# Antibody Fv designs against a Streptomyces Knr4/Smi1-like domain-containing protein

Target sequence: MDFADFVALIDETRRLHPWWLAGFEPMRATEEDLDHVRRELSISLPADYLRFMSEIGGGAFGFMDIFPARSDSPQRDDVVAVNSQSWCPANFYAFAPVGTGDLWGFSRDGDEAIDGVFFLDHEDGSLTSEGMGFLDFLAANALRPR

Starting Fv, with heavy chain (HC) and light chain (LC) each numbered sequentially: VH: QVQLQQPGTDLVKPGASVKLSCKASGYDITYMLLHWVKQRPGQGLEWIGNIYASSGSTNQNEKFKNKATLTVDKSSSTAYMHLSSLTSEDSAVYYCAILKDLHDYWGQGTTLTVSS VL: DIVMTQSQKFMSTSVGDRVSVTCKASQNIGDYLAWYQQKPGQSPKALIYSASTRASGVPDRFTGSGSGTDFTLTISDVQSEDLTEYFCEQNEDYPYTFGGGTKLEIK

The predicted pose of the binder on its target:
Amino acid sequence: MDFADFVALIDETRRLHPWWLAGFEPMRATEEDLDHVRRELSISLPADYLRFMSEIGGGAFGFMDIFPARSDSPQRDDVVAVNSQSWCPANFYAFAPVGTGDLWGFSRDGDEAIDGVFFLDHEDGSLTSEGMGFLDFLAANALRPR
Amino acid sequence: QVQLQQPGTDLVKPGASVKLSCKASGYDITYMLLHWVKQRPGQGLEWIGNIYASSGSTNQNEKFKNKATLTVDKSSSTAYMHLSSLTSEDSAVYYCAILKDLHDYWGQGTTLTVSS
Amino acid sequence: DIVMTQSQKFMSTSVGDRVSVTCKASQNIGDYLAWYQQKPGQSPKALIYSASTRASGVPDRFTGSGSGTDFTLTISDVQSEDLTEYFCEQNEDYPYTFGGGTKLEIK
């Protein structure tokens, strides 16, 4: 789906299930925050992801916990902290925990993260495609119970 | 292998509070979504709520919103459930769990006894 | 809250038999239904997700069926270790809710 359809779905979800998003306190990324991520990870990111991070924001977005672009709290990991872990593969950019110790993210081709959600298995490091783009994946997994 | 360790028993007096612990090992607790489940003797299971360890964000059963508070201490790899104003109705086995479609991981459960 | 009803609290069966445990939801939950097994003194263990998908390591004799409001766990060729308690659970909406349980006993 495009971003406008995704925003409409958020509005519909708030209308039909107001409690699903009631606890969402958005952590919107500034352009400085996104420049920090690009610089620290030497990466370019999908357009829909960047727009989500700046206009909607990370945090407890429905039934997913989206890592923020930047956090000043030692109690909250941001995307730089997560993606700098030694066990996080160099060909991967994580944007959310699965809840099992595994991660959801994008595959990297060199310095470019490609729109398309992958599951990272933390035990063997394998990547499995979820078969969806970022916004479709959030619609299915953040805007519905898991 | 992920393992969730819980103390086997806890004995407390009515009106007191208790903090039940759930220690994760085998993987970093930071990326876990931890569920808490209550089971009274001879009865079914009740879902209390869950917590994302990465953010501290919670979803709770409204039945328990004034009874239970869920927290995580990432530095000790331990999740906690604080139960307040204890009564005999709070006597139960309490489980922490990671629930997933293909695999689930459960703690052994803590048997809480509220007795004068 | 979505009420999950297991109308039979106890069922008698014999090793080698086929038995069906039923669960009814108070509203349409699609296929957002799981089955759990719990042995005495142990934690619950998932058997079935999404009404019919077997969890890893669960024997083929366990099958789940149904959708909407009426669900069934069928155990073919019952083994002695299967003579324990079974719970259904819905995860369509918060709060997640469980059935009251069905205990299988030797006839």
């Amino acid at each position: 789906m495009d971003f406008a359809d995704f925003v409409a779905l958020i509005d519909e979800t708030r209308r039909l299930h107001p409690w699903w998003l009631a606890g969402f306190e958005p952590m919107r990324a500034t352009e400085e925050d996104l420049d920090h991520v690009r610089r620290e990870l030497s990466i370019s990111l999908p357009a829909d992801y960047l727009r989500f991070m700046s206009e909607i924001g990370g945090g407890a977005f429905g039934f997913m916990d989206i890592f923020p672009a930047r956090s000043d709290s030692p109690q909250r990991d941001d995307v730089v902290a997560v993606n700098s872990q030694s066990w996080c593969p160099a060909n991967f950019y994580a944007f959310a925990p699965v809840g099992t110790g595994d991660l959801w993210g994008f595959s990297r081709d060199g310095d470019e993260a490609i729109d398309g959600v992958f599951f990272l298995d933390h035990e063997d490091g394998s990547l499995t495609s979820e078969g969806m783009g970022f916004l479709d994946f959030l619609a299915a997994n953040a805007l519905r119970p898991r | 292998q992920v393992q969730l360790q819980q103390p086997g028993t806890d004995l407390v007096k009515p009106g007191a509070s208790v903090k039940l612990s759930c220690k994760a090992s085998g993987y970093d607790i930071t990326y876990m979504l931890l569920h808490w489940v209550k089971q009274r003797p001879g009865q079914g299971l009740e879902w209390i709520g869950n917590i994302y360890a990465s953010s501290g964000s919670t979803n709770q059963n409204e039945k328990f919103k004034n009874k239970a508070t869920l927290t995580v201490d990432k530095s000790s790899s331990t999740a906690y459930m604080h139960l307040s104003s204890l009564t005999s109705e709070d006597s139960a086995v309490y489980y922490c769990a990671i629930l997933k479609d293909l695999h689930d991981y459960w703690g052994q459960g803590t048997t809480l006894t509220v007795s004068s | 809250d979505i009420v999950m009803t297991q109308s039979q609290k106890f069922m008698s069966t014999s090793v080698g038999d086929r038995v069906s445990v039923t669960c009814k939801a108070s509203q349409n939950i699609g296929d957002y239904l799981a089955w759990y097994q719990q042995k005495p003194g142990q934690s619950p263990k998932a058997l079935i997700y999404s009404a019919s998908t077997r969890a890893s390591g669960v024997p083929d004799r366990f099958t789940g069926s149904g959708s909407g409001t009426d669900f069934t766990l069928t155990i073919s060729d019952v083994q002695s270790e299967d003579l324990t308690e079974y719970f259904c659970e819905q995860n369509e909406d918060y709060p997640y809710t469980f059935g009251g349980g069905t205990k299988l006993e030797i006839k």

All structures and binding changes described here are computational predictions, not laboratory measurements.

## 1. HC Tyr31 to Ile

In the starting design, the initial baseline, HC Tyr31 of CDR-H1 packs against target Phe67, Val82, Trp87, Pro97, Gly101 and Leu103, and its backbone hydrogen-bonds to those of Gly99 and Gly101. One would expect the Ile variant to bind more weakly than the baseline. It cannot be placed reliably on the target. Ile is hydrophobic but shorter and branched, and probably cannot fill the pocket as the ring does.

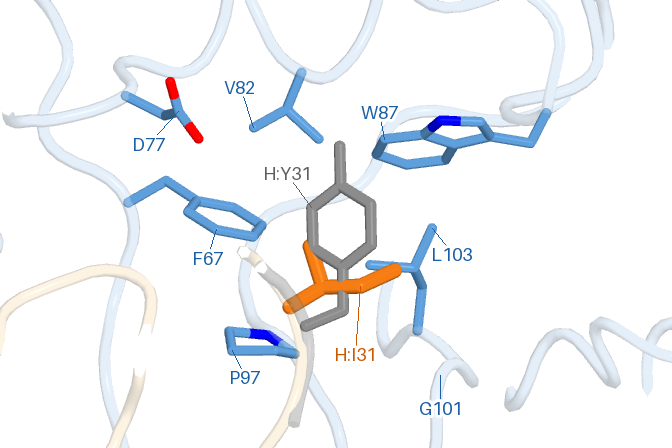
HC Tyr31 (gray) to Ile (orange), with target residues in blue, including Phe67, Trp87, Pro97 and Leu103. Only one of the repeated predictions is pictured each time, with dashes for its possible hydrogen bonds; the text counts only contacts that most of the models share.

## 2. HC Leu33 to Val

HC Leu33, also in CDR-H1, rests on target Gly99 and shares a backbone hydrogen bond with it. For Val, the predicted outcome is a loss of affinity. Both contacts persist, while HC Tyr52 loses its hydrogen bond to target Arg146. The smaller side chain may fill the space less well, although the local contacts do not show this.

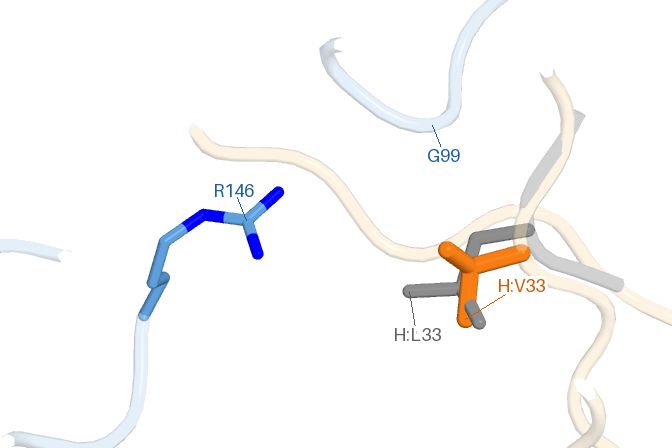
HC Leu33 to Val, with target Gly99 and Arg146.

## 3. LC Glu92 to Asp

LC Glu92 in CDR-L3 forms a salt bridge with target Arg144. With Asp, predicted binding holds about steady, and the baseline is retained. The shorter acid keeps the bridge, so either length appears adequate. The bond from HC Tyr52 to target Arg146 disappears here too, suggesting that its loss alone costs little.

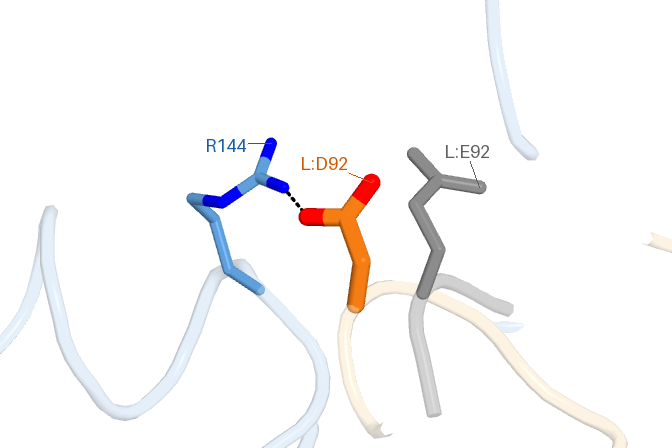
LC Glu92 to Asp, with target Arg144.

## 4. LC Asp93 to Ser

LC Asp93 in CDR-L3 hydrogen-bonds to Trp20 on a target helix. The modelled interaction of the Ser variant is far weaker than that of the baseline. No dependable binding orientation emerges. A short, neutral hydroxyl is probably a poor substitute for a carboxylate as a partner for tryptophan.

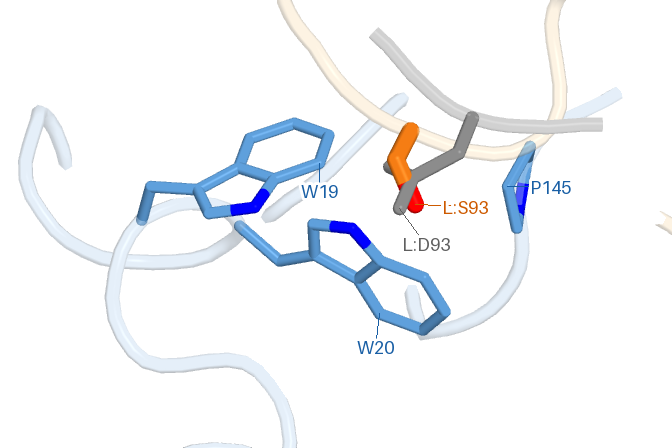
LC Asp93 to Ser, with target Trp19, Trp20 and Pro145.

## 5. HC Tyr52 to Asn

HC Tyr52 in CDR-H2 lies against target Met64 and Asp65 and hydrogen-bonds to Arg146 and the Phe63 backbone. Changing it to Asn is predicted to weaken binding greatly. The arrangement of the complex becomes uncertain. Asn can form hydrogen bonds, but likely lacks the reach and flat surface needed along this target loop.

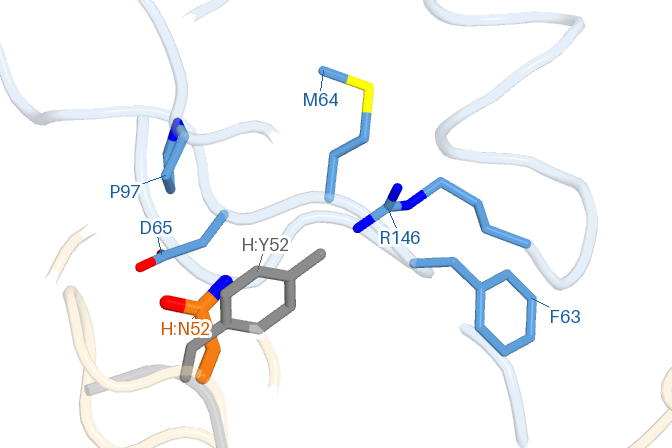
HC Tyr52 to Asn, overlaid on the baseline pose, with target Phe63, Met64, Asp65 and Arg146.

## 6. HC Tyr27 to His

HC Tyr27 in CDR-H1 contacts target Gly101 and His122 and hydrogen-bonds to the Gly101 backbone. Following the edit to His, the Fv is predicted to bind about as strongly as before, so the baseline stands. His preserves these contacts and adds packing on target Trp87, while LC Tyr94 picks up target Trp19. Tyrosine itself seems dispensable here.

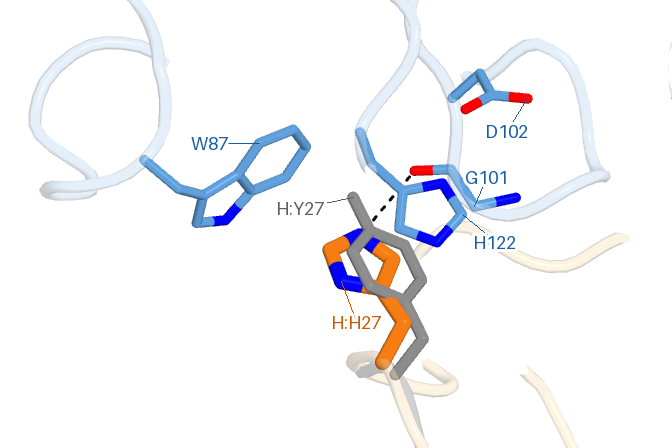
HC Tyr27 to His, with target Trp87, Gly101 and His122.

## 7. HC Met32 to Asn

HC Met32 in CDR-H1 only grazes target Gly99 and Gly101. The Asn variant would be expected to bind less tightly than the baseline. Its position on the target is unresolved. Such marginal contacts do not explain the loss, though Met may support the loop conformation that presents HC Tyr31 and Leu33.

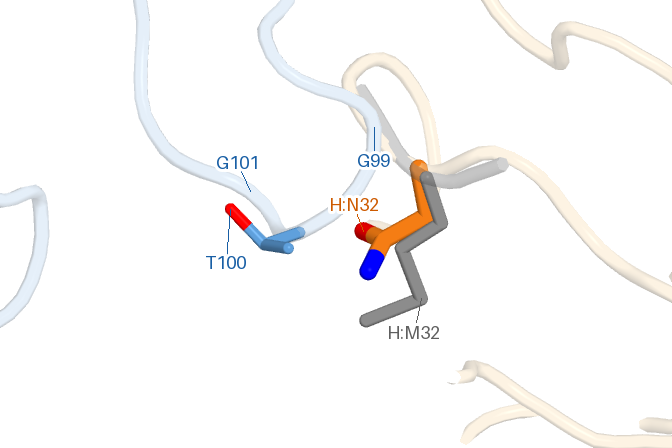
HC Met32 to Asn, with target Gly99, Thr100 and Gly101.

## 8. HC Ser54 to Arg

HC Ser54 in CDR-H2 hydrogen-bonds to target Asp65. For Arg, the predicted result is a large loss of affinity. No well-defined complex is obtained. Although Arg complements the charge of Asp65, it is probably too bulky for a site that Ser fits closely, and nearby target Arg76 may repel it.

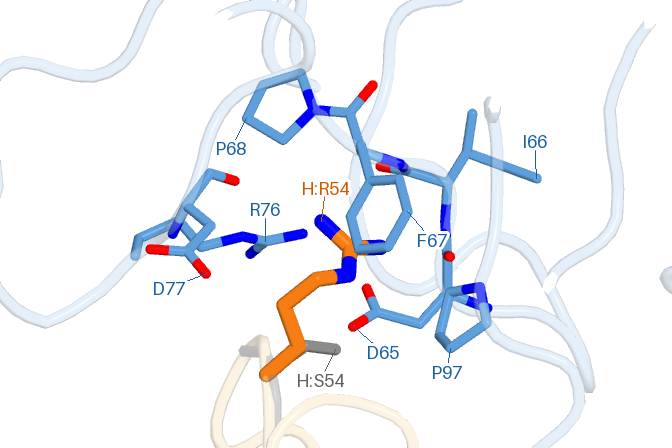
HC Ser54 to Arg, overlaid on the baseline pose, with target Asp65, Phe67, Arg76 and Asp77.

## 9. LC Tyr94 to Glu

LC Tyr94 in CDR-L3 packs against target Phe63. With Glu in its place, computed binding deteriorates sharply. The variant has no reliable docked position. The edit likely exchanges favorable aromatic packing for the cost of placing a charge against a nonpolar ring.

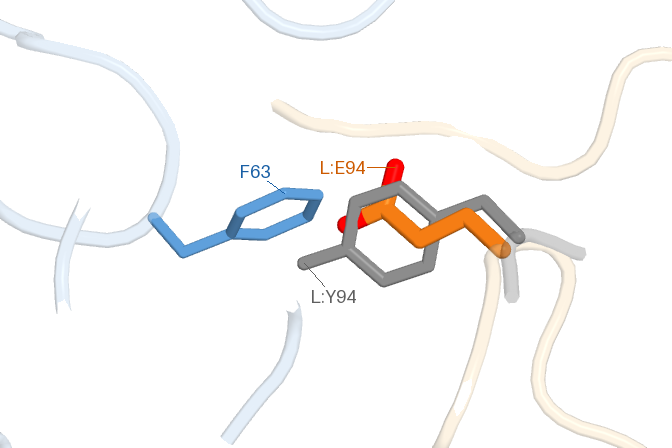
LC Tyr94 to Glu, with target Phe63.

## 10. LC Asp93 to Ile

This design replaces LC Asp93, the hydrogen-bond partner of target Trp20, with Ile. The modelled interaction loses much of its strength against the baseline. As with Ser, the binding orientation is uncertain. The Ile side chain cannot hydrogen-bond, and hydrophobic bulk apparently does not compensate, even beside tryptophans.

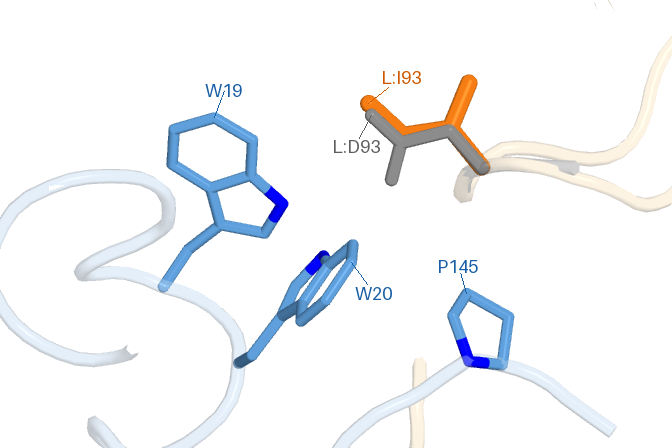
LC Asp93 to Ile, overlaid on the baseline pose, with target Trp19, Trp20 and Pro145.

## 11. HC Tyr52 to Asp

HC Tyr52, which spans target Phe63 to Asp65 and reaches Arg146, now becomes Asp. This edit severely weakens predicted binding. Again the Fv cannot be placed with confidence. Repulsion from target Asp65 may contribute, but neutral Asn also fares badly, so the missing ring is the likelier common cause.

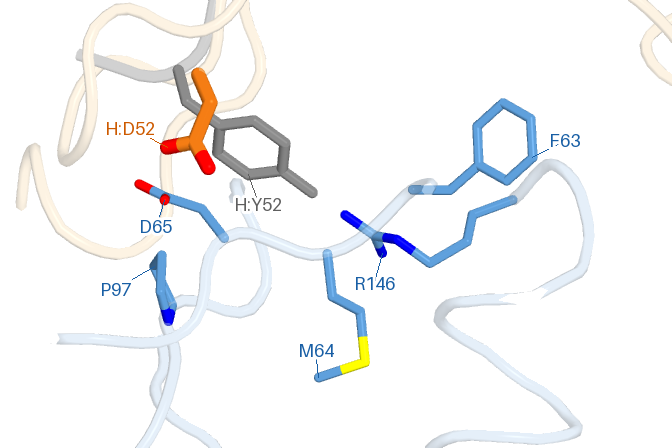
HC Tyr52 to Asp, overlaid on the baseline pose, with target Phe63, Met64, Asp65 and Arg146.

## 12. HC Tyr27 to Ser

Ser replaces the HC Tyr27 ring that contacts target Gly101 and His122. Following this edit, the Fv is predicted to bind more strongly, and the design becomes the baseline.

Ser27 touches and hydrogen-bonds to target His122. At the target's C-terminus, HC Asp101 gains a salt bridge with Arg146, LC Asn91 packs on Arg146, and LC Tyr32 meets Pro145. HC Tyr52 loses its bond to target Arg146, HC Ser55 its backbone bond to Asp65, and HC Lys74 its packing on Gln75. Since His is merely tolerated, the smaller size of Ser may be what lets the Fv settle more favorably.

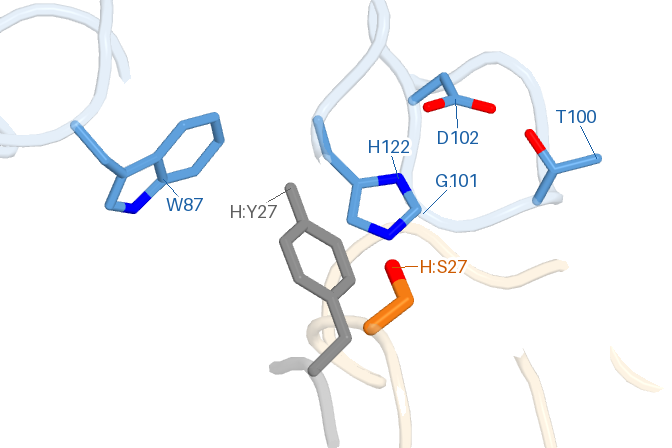
HC Tyr27 to Ser, with target Trp87, Gly101 and His122.

## 13. HC Tyr31 to Asn

In the new baseline, HC Tyr31 occupies the same pocket, hydrogen-bonding to target Gln85 and, through its backbone, to Gly99, Thr100 and Gly101. One would expect the Asn variant to bind far more weakly. It yields no trustworthy bound structure. Together with Ile, this suggests that the pocket needs a large ring and is especially unsuited to a small polar group.

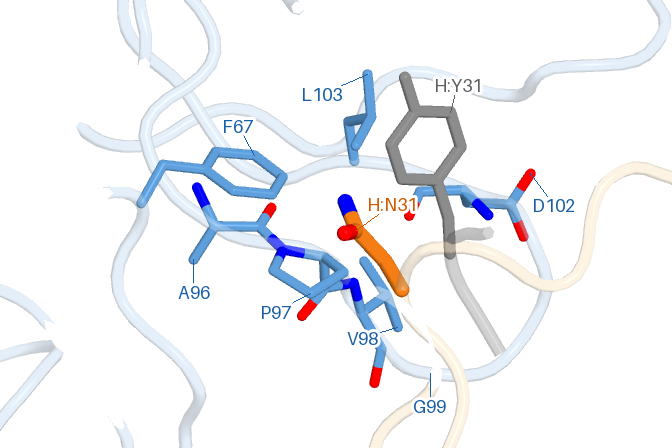
HC Tyr31 to Asn, overlaid on the baseline pose, with target Phe67, Pro97, Gly99 and Leu103.

## 14. HC Ser57 to Arg

HC Ser57 in CDR-H2 makes only glancing contact with target Ala60. For Arg, the predicted outcome is a gain of affinity, and the edit joins Ser27 in the baseline.

Arg57 packs against target Gly23 and Ala60 and hydrogen-bonds to the Ala60 backbone, although HC Asp101 and LC Asn91 lose their salt bridge and packing, respectively, with target Arg146. Unlike HC position 54, this site seems to have room for a long side chain that reaches surface Ser cannot.

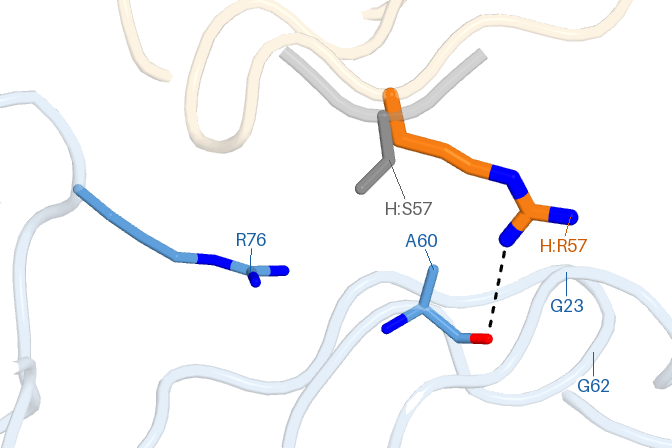
HC Ser57 to Arg, with target Gly23, Ala60 and Gly62.

## 15. LC Asp93 to Asn

LC Asp93 now hydrogen-bonds to target Trp19 and Trp20 and packs on Trp19. With Asn, predicted binding falls steeply from the baseline.

Asn93 scarcely reaches either tryptophan. LC Glu92 gains hydrogen bonds to target His17 and Trp20, while HC Arg57 loses its bond to target Ala60. Because Asn nearly matches Asp in shape, this result, with those for Ser and Ile, points to a need for the charged carboxylate, a strong acceptor for indole NH groups.

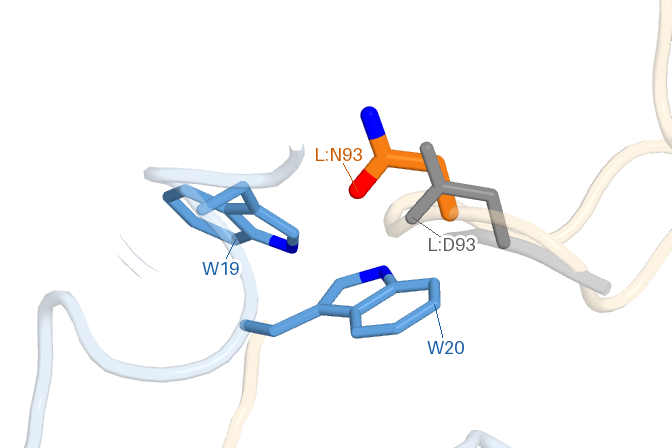
LC Asp93 to Asn, with target Trp19 and Trp20.

## 16. LC Asn91 to Val

LC Asn91 in CDR-L3 lightly brushes target Pro145 and Arg146. The interaction of the Val variant is computed to lose strength against the baseline. Val packs on target Arg146 and HC Leu33 regains packing on Gly99, but HC Arg57 loses its bond to Ala60. The contacts give no clear explanation, though a nonpolar group may suit the charged terminus poorly.

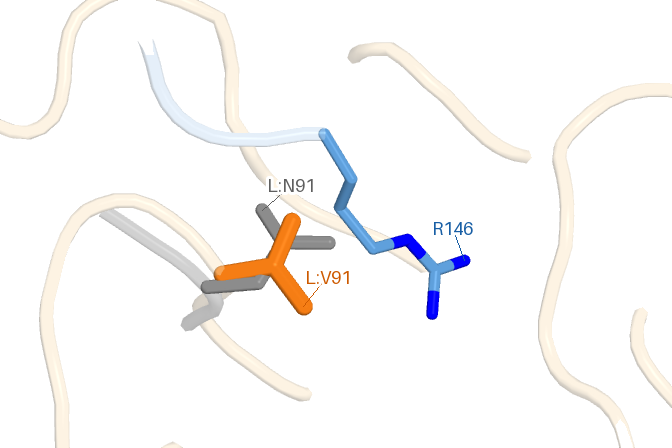
LC Asn91 to Val, with target Arg146.

## 17. HC Leu33 to Ile

In the current baseline, HC Leu33 retains only its backbone hydrogen bond to target Gly99. Changing it to Ile improves predicted binding, and the edit is kept.

Ile33 maintains that bond and packs on Gly99. HC Arg57 exchanges its bond to target Ala60 for a hydrogen bond to the Met64 backbone and a salt bridge with Asp65. Val is also β-branched and touches Gly99 yet fares worse, so the benefit probably requires both the shape and the volume of Ile.

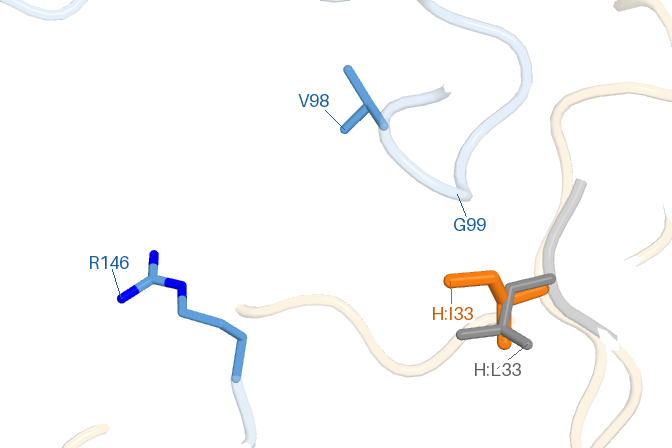
HC Leu33 to Ile, with target Val98, Gly99 and Arg146.

## Final design

The best design combines HC Tyr27 to Ser, HC Ser57 to Arg and HC Leu33 to Ile. It is predicted to bind far more strongly than the starting Fv, with a confidently modelled interface.

Final sequence: VH: QVQLQQPGTDLVKPGASVKLSCKASGSDITYMILHWVKQRPGQGLEWIGNIYASSGRTNQNEKFKNKATLTVDKSSSTAYMHLSSLTSEDSAVYYCAILKDLHDYWGQGTTLTVSS VL: DIVMTQSQKFMSTSVGDRVSVTCKASQNIGDYLAWYQQKPGQSPKALIYSASTRASGVPDRFTGSGSGTDFTLTISDVQSEDLTEYFCEQNEDYPYTFGGGTKLEIK

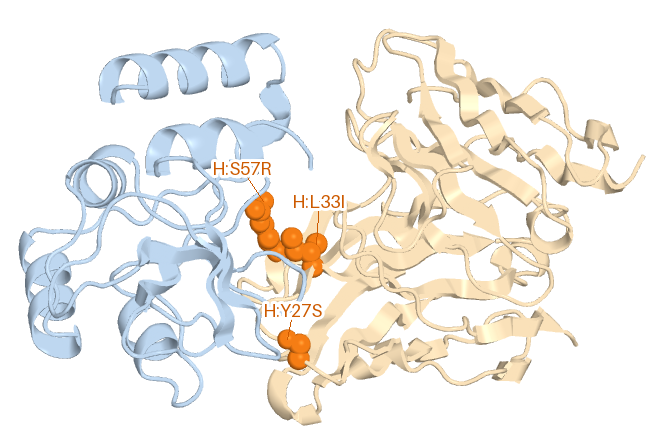
The final complex, with the target in pale blue, the Fv in pale orange and the side chains that differ from the start as orange spheres.

## What the predictions favor

The predictions favor tyrosine at HC 31, in the pocket formed by target Phe67, Trp87, Pro97 and Leu103, with backbone bonds to target Gly99 through Gly101. Nearby, they favor Ile at HC 33, Met over Asn at HC 32, and a small polar Ser at HC 27 beside target His122.

Along the target loop from Ala60 to Asp65, they favor the rings of HC Tyr52 and LC Tyr94, a compact hydrogen-bonding Ser at HC 54, and a long, positive Arg at HC 57. Target Trp20 appears to need Asp at LC 93, whereas LC 92 accepts either acid.

The changes to avoid, on these predictions, are replacing the tyrosines at HC 31, HC 52 or LC 94 with smaller nonaromatic residues, removing the carboxylate at LC 93, crowding HC 54 with Arg, and placing Val at HC 33 or LC 91.